The starting design was a 70-residue minibinder modelled against TusC, a sulfurtransferase complex subunit from a Gammaproteobacteria bacterium. It sat with its first strand paired alongside the target's last strand.

Starting design: SGPIIIDRYPDDDDNGDLTLVITDEDGTEYTVTVSEDERLSEYPSEKPVVVNGKKITLIFLMLLVIAEFN

Target: METKRILFLLRHSPYGSNRAVEAAESALVAGVFEQEVSVLFKDDGVWQLVSAQDGHALGTRTVGKVLGALPEYDVEQLFVCESSLEARRLTAADLVLDAQPLGDAEQQALLARQHVVVSD

Modelled complex:
Amino acid sequence: METKRILFLLRHSPYGSNRAVEAAESALVAGVFEQEVSVLFKDDGVWQLVSAQDGHALGTRTVGKVLGALPEYDVEQLFVCESSLEARRLTAADLVLDAQPLGDAEQQALLARQHVVVSD
Amino acid sequence: SGPIIIDRYPDDDDNGDLTLVITDEDGTEYTVTVSEDERLSEYPSEKPVVVNGKKITLIFLMLLVIAEFN
């Protein structure tokens, strides 16, 4: 199949369900199959960037392992919703992974250049 | 036009089925349910389906499912 630009929109907390880990695994798989992958953490999904090294809950540890593996498959375009961070009183210093903060206009531009957006 | 949007809705009883709401470039939504066997197949594959008269090609990349409109 042709290479696609695919954005994974991760909006769920790593706590309390498998949604976060399944979405992160899908992004990893797209990277394995050499797609052009971007990831945008938004809403409660921003907690995935904070708790990746927490280790207190099984689900958060598993998500951290998947996210940590992304660079091995050339998935390095990681973004985070700036207003979602601000709403939760989080800053770049709180993040355990390099994700570029984006404002609303930058997020709209990011979405517009994708072939496919996969939302969890 | 914009991207194709795929919203994923896992089955509540976690039997492996996944409901996809696929939104085309015009904003029209198509709903498809895929079974665990289909989406956990071990190699990339394509499955043509027809949803409300629209031809859609489902593309399976192991646990990931994406789509193309014909």
């Amino acid at each position: 199949m042709e290479t696609k630009r695919i954005l994974f929109l991760l909006r769920h907390s790593p706590y309390g369900s498998n949604r976060a880990v399944e979405a992160a695994e899908s992004a990893l798989v797209a990277g394995v199959f050499e797609q052009e992958v971007s990831v945008l953490f938004k809403d409660d999904g921003v907690w995935q960037l904070v708790s990746a090294q927490d280790g207190h809950a099984l689900g958060t540890r598993t998500v951290g392992k998947v996210l940590g593996a992304l660079p091995e498959y050339d998935v390095e375009q990681l973004f985070v919703c700036e207003s979602s961070l601000e709403a939760r009183r989080l800053t770049a210093a709180d993040l355990v992974l390099d994700a570029q903060p984006l404002g609303d206009a930058e997020q709209q531009a990011l979405l517009a250049r994708q072939h496919v957006v996969v939302s969890d | 036009s914009g991207p194709i949007i795929i919203d994923r809705y896992p089955d509540d009883d976690d039997n492996g089925d996944l409901t996809l709401v696929i939104t085309d470039e015009d904003g029209t939504e198509y709903t498809v349910t895929v079974s665990e066997d289909e989406r956990l197949s071990e190699y990339p594959s394509e499955k043509p389906v027809v949803v409300n008269g629209k031809k859609i090609t489902l593309i399976f990349l192991m646990l990931l499912v994406i789509a193309e409109f014909n």

Every structure and effect described here comes from a computed model of the interface, not from measurement.

In the strand pairing, binder Ile4, Ile6 and Arg8 made backbone hydrogen bonds with target His115, Val117 and Ser119, while binder Pro3 rested against target Gln114, Val116 and Val117. Binder Pro44, Leu61 and Met62 gathered around Phe33 on a target helix, and binder Leu64 lay against target Phe8, Ser26 and Ala30. Binder Glu68 formed a salt bridge with target Lys4.

## Trial 1: Met62 and Glu68

Mutating Met62 to His and Glu68 to Thr left the ranking essentially unchanged, so the start remained the running best. In its loop, His62 met target Phe33 as methionine had. On the sixth strand, the short, neutral Thr68 lost the salt bridge to target Lys4. New contacts, including binder Tyr43 with target Phe33, may have compensated.

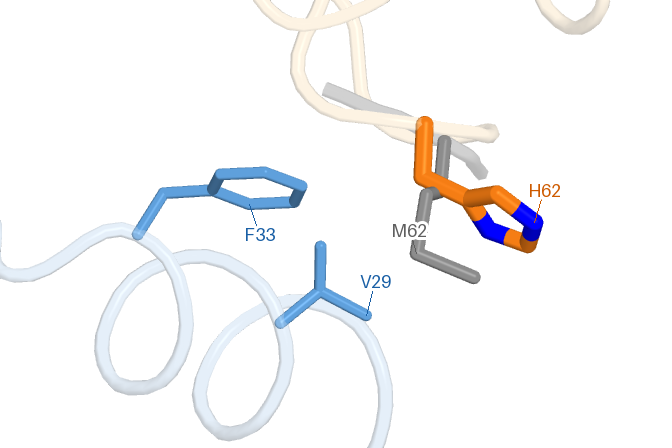
Met62 to His near target Val29 and Phe33, with the old side chain gray, the new one orange and target residues blue. Here and below, any dashes link polar atoms that lie close in one sampled model; the text goes by what most predictions agree on, which may be fewer bonds.

## Trial 2: Ile4 and Glu68

Ile4 to Phe with Glu68 to Asp was expected to reduce affinity and was dropped. Phe4 kept the backbone hydrogen bonds and Asp68 kept the salt bridge, although binder Ile66 lost contact with target Lys4. Either the bulkier ring or the shorter acid could have been responsible.

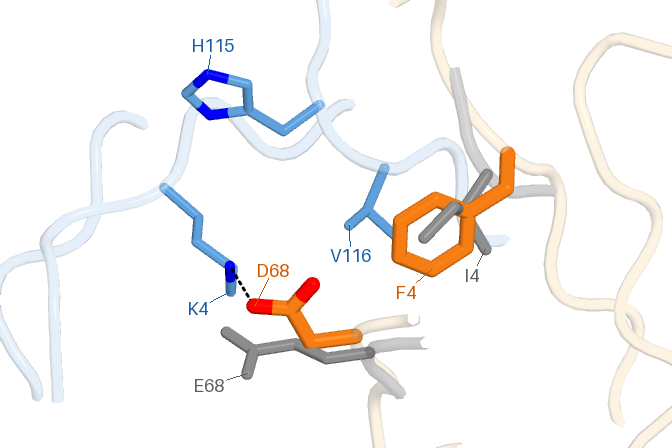
Ile4 to Phe and Glu68 to Asp, with target Lys4, His115 and Val116.

## Trial 3: Pro44

Pro44 to Asp ranked far worse. This loop position no longer touched target Phe33, the binder moved, and binder Met62 also came away from that ring. Proline offers a nonpolar face and restrains a loop, so a charged aspartate was probably a poor substitute beside an aromatic side chain.

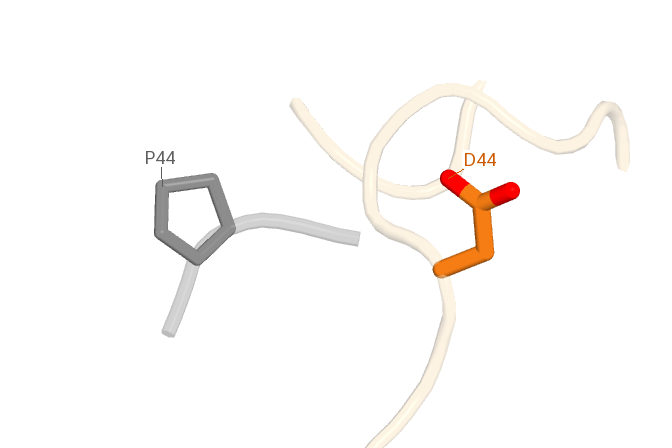
Pro44 to Asp, with the old binder superimposed on the new pose.

## Trial 4: Ile4

Shortening Ile4 to Val made no appreciable difference and was not retained. The hydrogen bonds to target His115 and Val117 persisted. Both side chains are beta-branched and suit a strand, and isoleucine's extra carbon apparently added little.

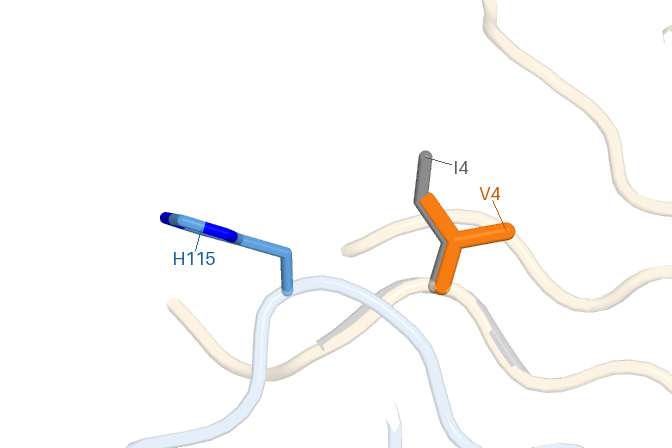
Ile4 to Val beside target His115.

## Trial 5: Thr33 and Leu63

With Thr33 to Ile and Leu63 to Lys, the design ranked level with the running best, which stayed in place. Binder position 33, on the third strand, made no lasting target contact in either form. Loop residue 63 exchanged packing against target Glu25, Ser26 and Val29 for a salt bridge with Glu25, possibly an even trade.

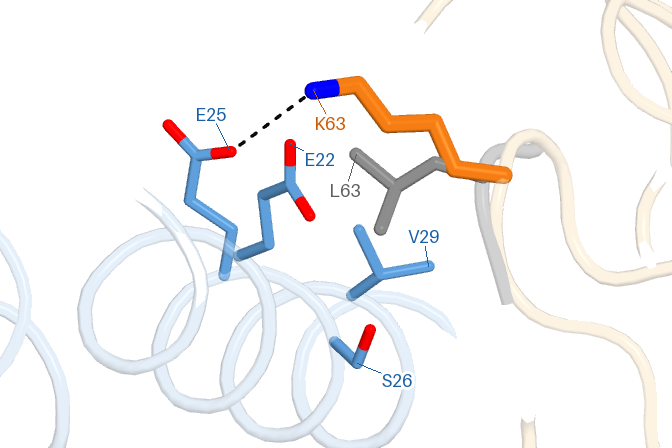
Leu63 to Lys among target Glu22, Glu25, Ser26 and Val29.

## Trial 6: Ile4

Ile4 to Lys was expected to reduce affinity sharply. Isoleucine had helped pair the strands, whereas this variant could not be placed reliably on the target. A flexible, charged side chain may have supported the pairing poorly, but there were no trustworthy contacts to confirm this.

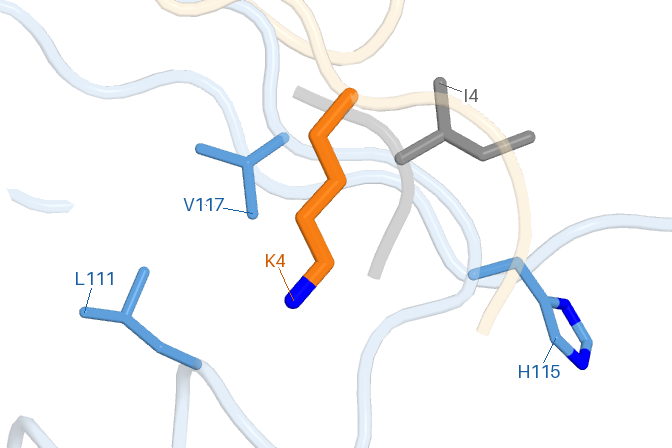
Ile4 to Lys, overlaid on the earlier pose, with target Leu111, His115 and Val117.

## Trial 7: Ile4

Changing Ile4 to Tyr ranked worse than the running best. The backbone bonds to target His115 and Val117 survived, so the contacts did not explain the drop. Taken together, the variants suggested a preference here for compact, beta-branched side chains.

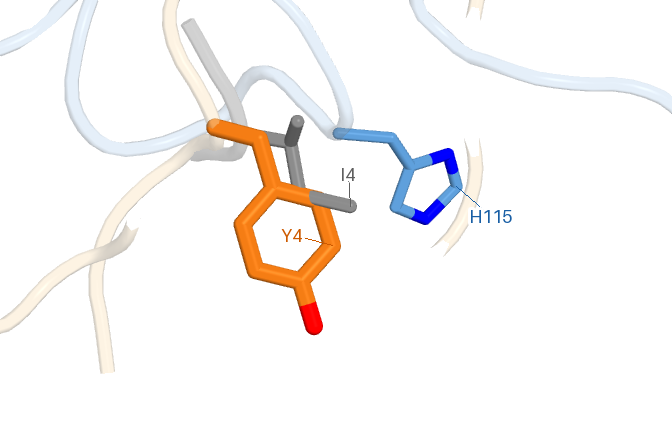
Ile4 to Tyr next to target His115.

## Trial 8: Pro3 and Ile5

Pro3 to Ser combined with Ile5 to Trp ranked far worse. Pro3 had nestled against the target just ahead of the paired strand, while Ile5 only grazed target Val117. The variant had no dependable placement, which could reflect the lost proline ring, the added bulk of tryptophan, or both.

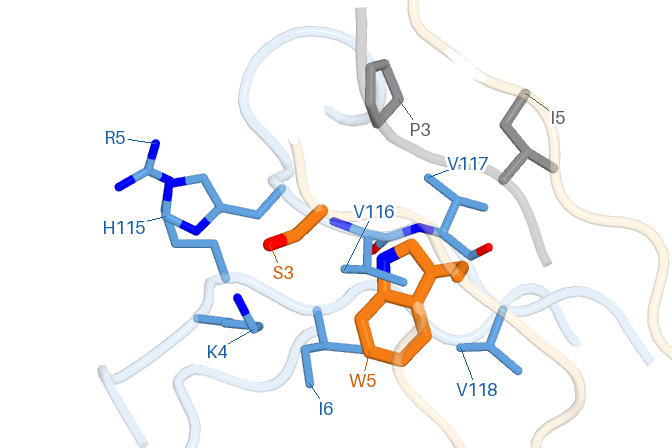
Pro3 to Ser and Ile5 to Trp, overlaid on the earlier pose, with target Lys4 to Ile6 and His115 to Val118.

## Trial 9: Pro10

Pro10 to Tyr was expected to enhance affinity and became the running best. On the first strand, proline had only brushed target Glu22, and tyrosine lightly touched both Glu22 and Asp120. Such faint contacts hardly explained the gain, although tyrosine may fit a strand better at this position.

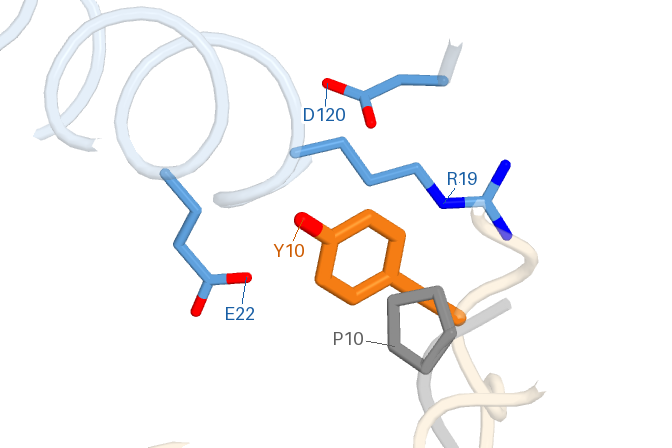
Pro10 to Tyr near target Arg19, Glu22 and Asp120.

## Trial 10: Arg8

Made on the design now carrying Tyr10, Arg8 to Ile ranked worse. In the running best, this first-strand arginine made a hydrogen bond to target Ser26 and a salt bridge to Asp120. Isoleucine lost both but kept the contact with target Val118 and the backbone bond to Ser119. Binder Met62 and Leu63 also lost helix contacts, leaving the cause uncertain.

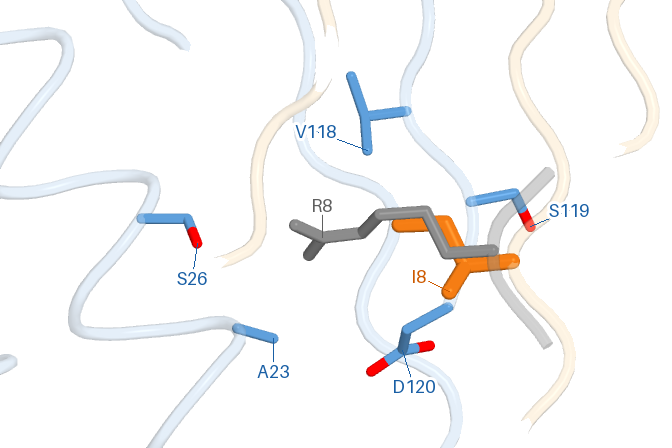
Arg8 to Ile with target Ser26, Val118, Ser119 and Asp120.

## Trial 11: Glu68

Glu68 to Met was expected to reduce affinity greatly. The salt bridge to target Lys4 disappeared, methionine settled against target Gln35, and the binder changed position. Lost charge may not be the whole explanation, since neutral threonine had been tolerated alongside His62. The longer, nonpolar side chain may have favored a different placement.

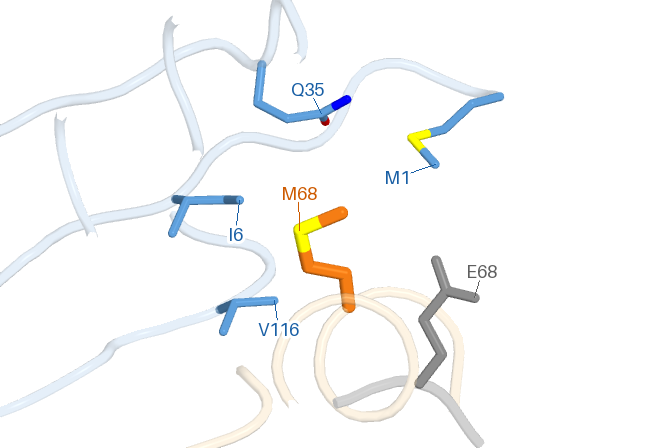
Glu68 to Met, with the old binder superimposed on the new pose, near target Met1, Ile6, Gln35 and Val116.

## Trial 12: Ile6

Enlarging Ile6 to Trp ranked far worse. Isoleucine had occupied the middle of the paired strand, touching target Val116 and bonding through its backbone to Val117 and Ser119. With tryptophan, no convincing arrangement of the complex emerged, perhaps because the large ring left the strands no room to meet.

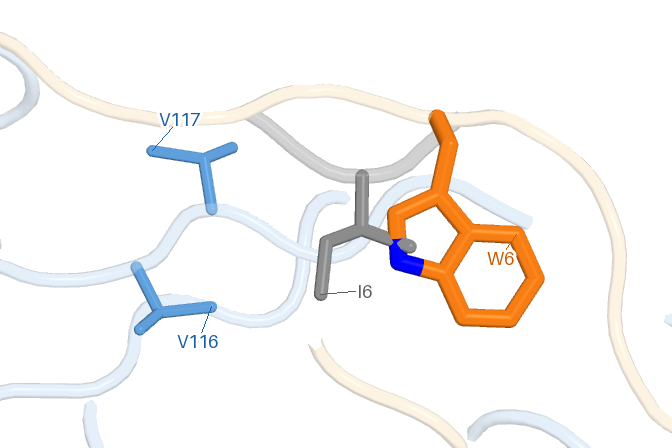
Ile6 to Trp beside target Val116 and Val117.

## Trial 13: Leu64

A worse ranking followed the mutation of Leu64 to Ser. From the sixth strand, leucine had reached target Phe8, Ser26 and Ala30. Serine retained only Ser26, adding a hydrogen bond to its backbone. That bond apparently did not make up for the lost nonpolar fit.

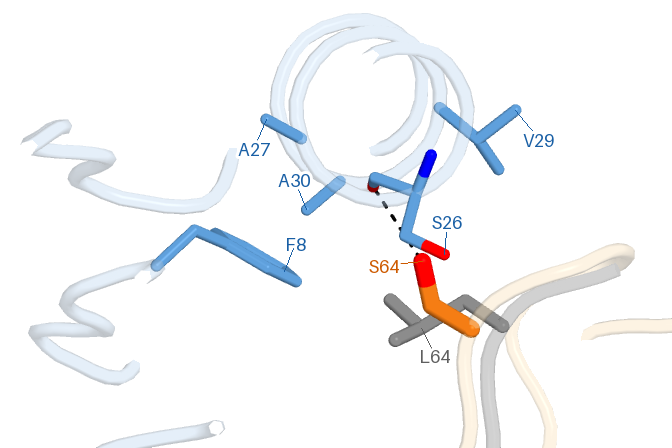
Leu64 to Ser among target Phe8, Ser26, Val29 and Ala30.

## Trial 14: Ile5 and Leu64

Together, Ile5 to Val and Leu64 to Met were expected to reduce affinity. Position 5 still skimmed target Val117 and methionine kept leucine's partners, but neighboring binder Leu63 lost its contacts with target Glu25, Ser26 and Val29. Leucine's branched shape may matter at position 64, though the two mutations were not separated.

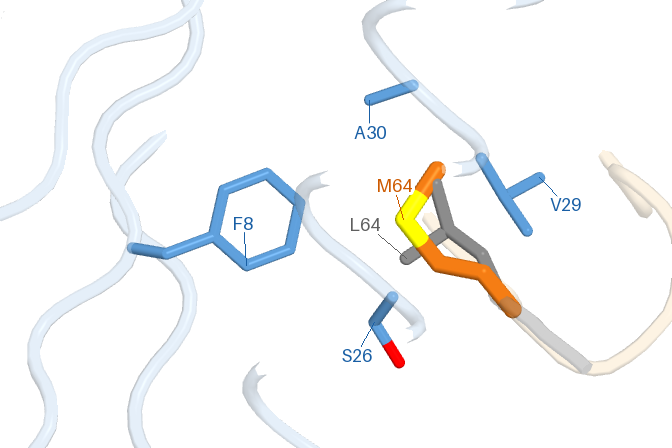
Leu64 to Met with target Phe8, Ser26, Val29 and Ala30.

## Trial 15: Arg8

Arg8 to Glu had little effect on the ranking and was not kept. Like isoleucine, glutamate preserved the contacts with target Val118 and Ser119 while giving up those with Ser26 and Asp120. Tolerance of a reversed charge suggested that arginine's polar contacts were dispensable, and that their loss alone did not explain the isoleucine result.

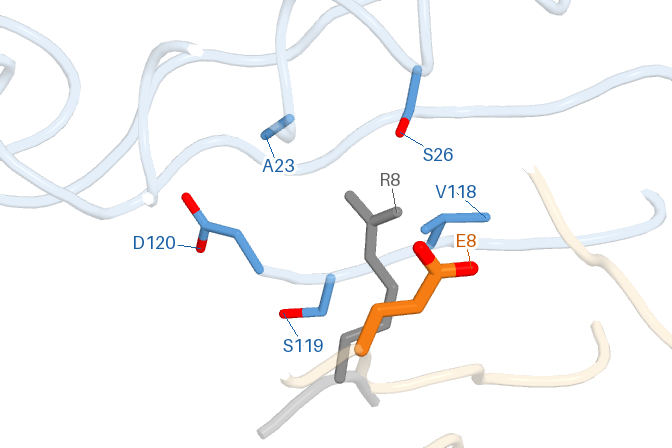
Arg8 to Glu near target Ser26, Val118, Ser119 and Asp120.

## Trial 16: Arg8

Arg8 to Pro ranked better and joined Tyr10 in the running best. Proline kept only the contact with target Val118. It has no amide hydrogen to donate, and the backbone bond to target Ser119 was lost, but binder Asp7 gained a hydrogen bond to that residue. Binder Pro3 and Tyr43 also gained contacts with target Val116 and Phe33, respectively. The rigid ring may have held the chain in a favorable shape.

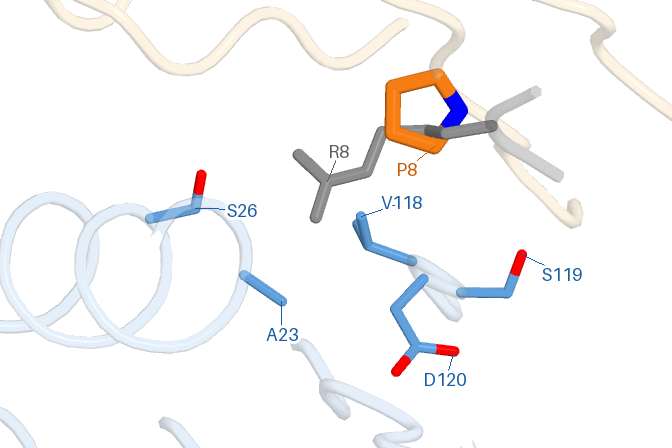
Arg8 to Pro beside target Ser26, Val118, Ser119 and Asp120.

## Trial 17: Ile4 and Pro44

Pairing Ile4 to Val with Pro44 to Asp was expected to reduce affinity substantially. Val4 kept its backbone bonds but lacked the contact that Ile4 now made with target Val116. The binder moved, and its residues 43, 44 and 61 all parted from target Phe33. Aspartate was the likelier cause, since alone it had ranked far worse while valine had been neutral.

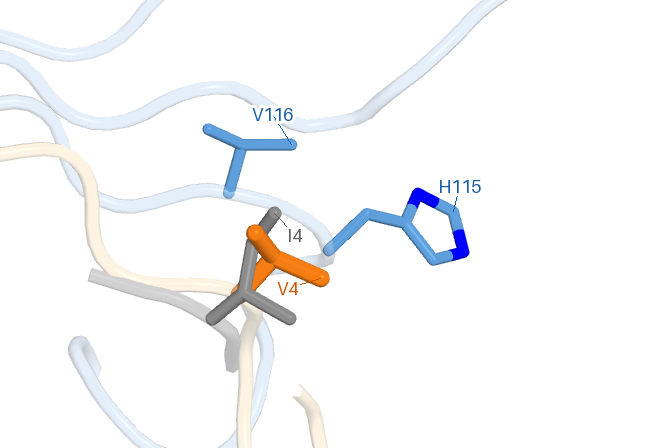
Ile4 to Val with target His115 and Val116.

## Trial 18: Ile4 and Phe69

Ile4 to Val with Phe69 to Val ranked better, and both mutations were carried forward. Val4 again kept the strand pairing without touching target Val116. Position 69, on the sixth strand, had no persistent target contact before or after, so the contacts did not account for the gain. Val4 had been neutral in an earlier design, which hinted at a role for Val69, but neither was tested alone on this one.

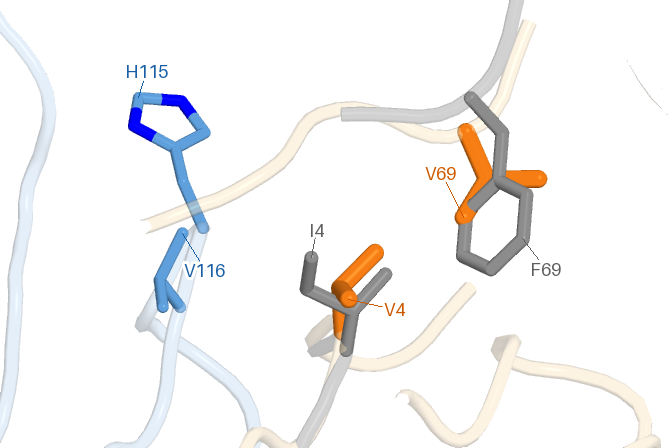
Ile4 to Val and Phe69 to Val, with target His115 and Val116.

## The final design

The overall best carried Ile4 to Val, Arg8 to Pro, Pro10 to Tyr and Phe69 to Val. It ranked far better than the start, and its interface was predicted with confidence.

Final design: SGPVIIDPYYDDDDNGDLTLVITDEDGTEYTVTVSEDERLSEYPSEKPVVVNGKKITLIFLMLLVIAEVN

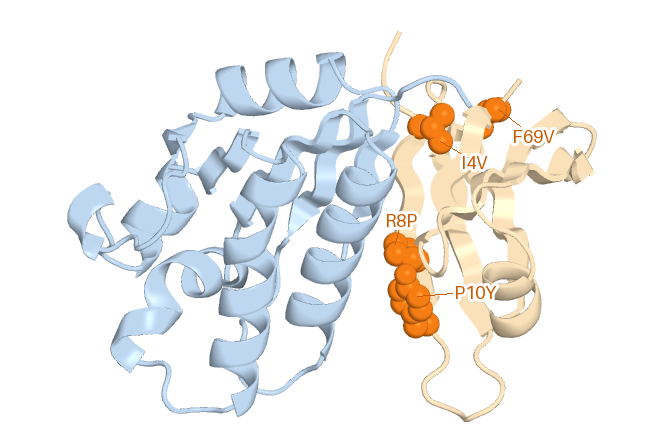
The final complex, with the target pale blue, the binder pale orange and side chains that differ from the start as orange spheres.

## What this target wants

The predictions favored a binder strand paired with target His115 to Ser119, with Pro3 leading into it, valine or isoleucine at position 4, and isoleucine at 6. Farther along, proline ranked best at 8 and tyrosine outranked proline at 10. Against the target helix, they favored nonpolar side chains: binder Tyr43, Pro44, Leu61 and Met62 around target Phe33, and binder Leu64 against target Phe8 and Ala30. Binder Glu68 remained paired with target Lys4, although one double mutant tolerated losing that bridge.

The changes to avoid, by these predictions, were aromatic rings or lysine at binder position 4, tryptophan at 6, isoleucine at 8, aspartate at 44, serine at 64 and methionine at 68, along with the combinations of Ser3 with Trp5 and Val5 with Met64.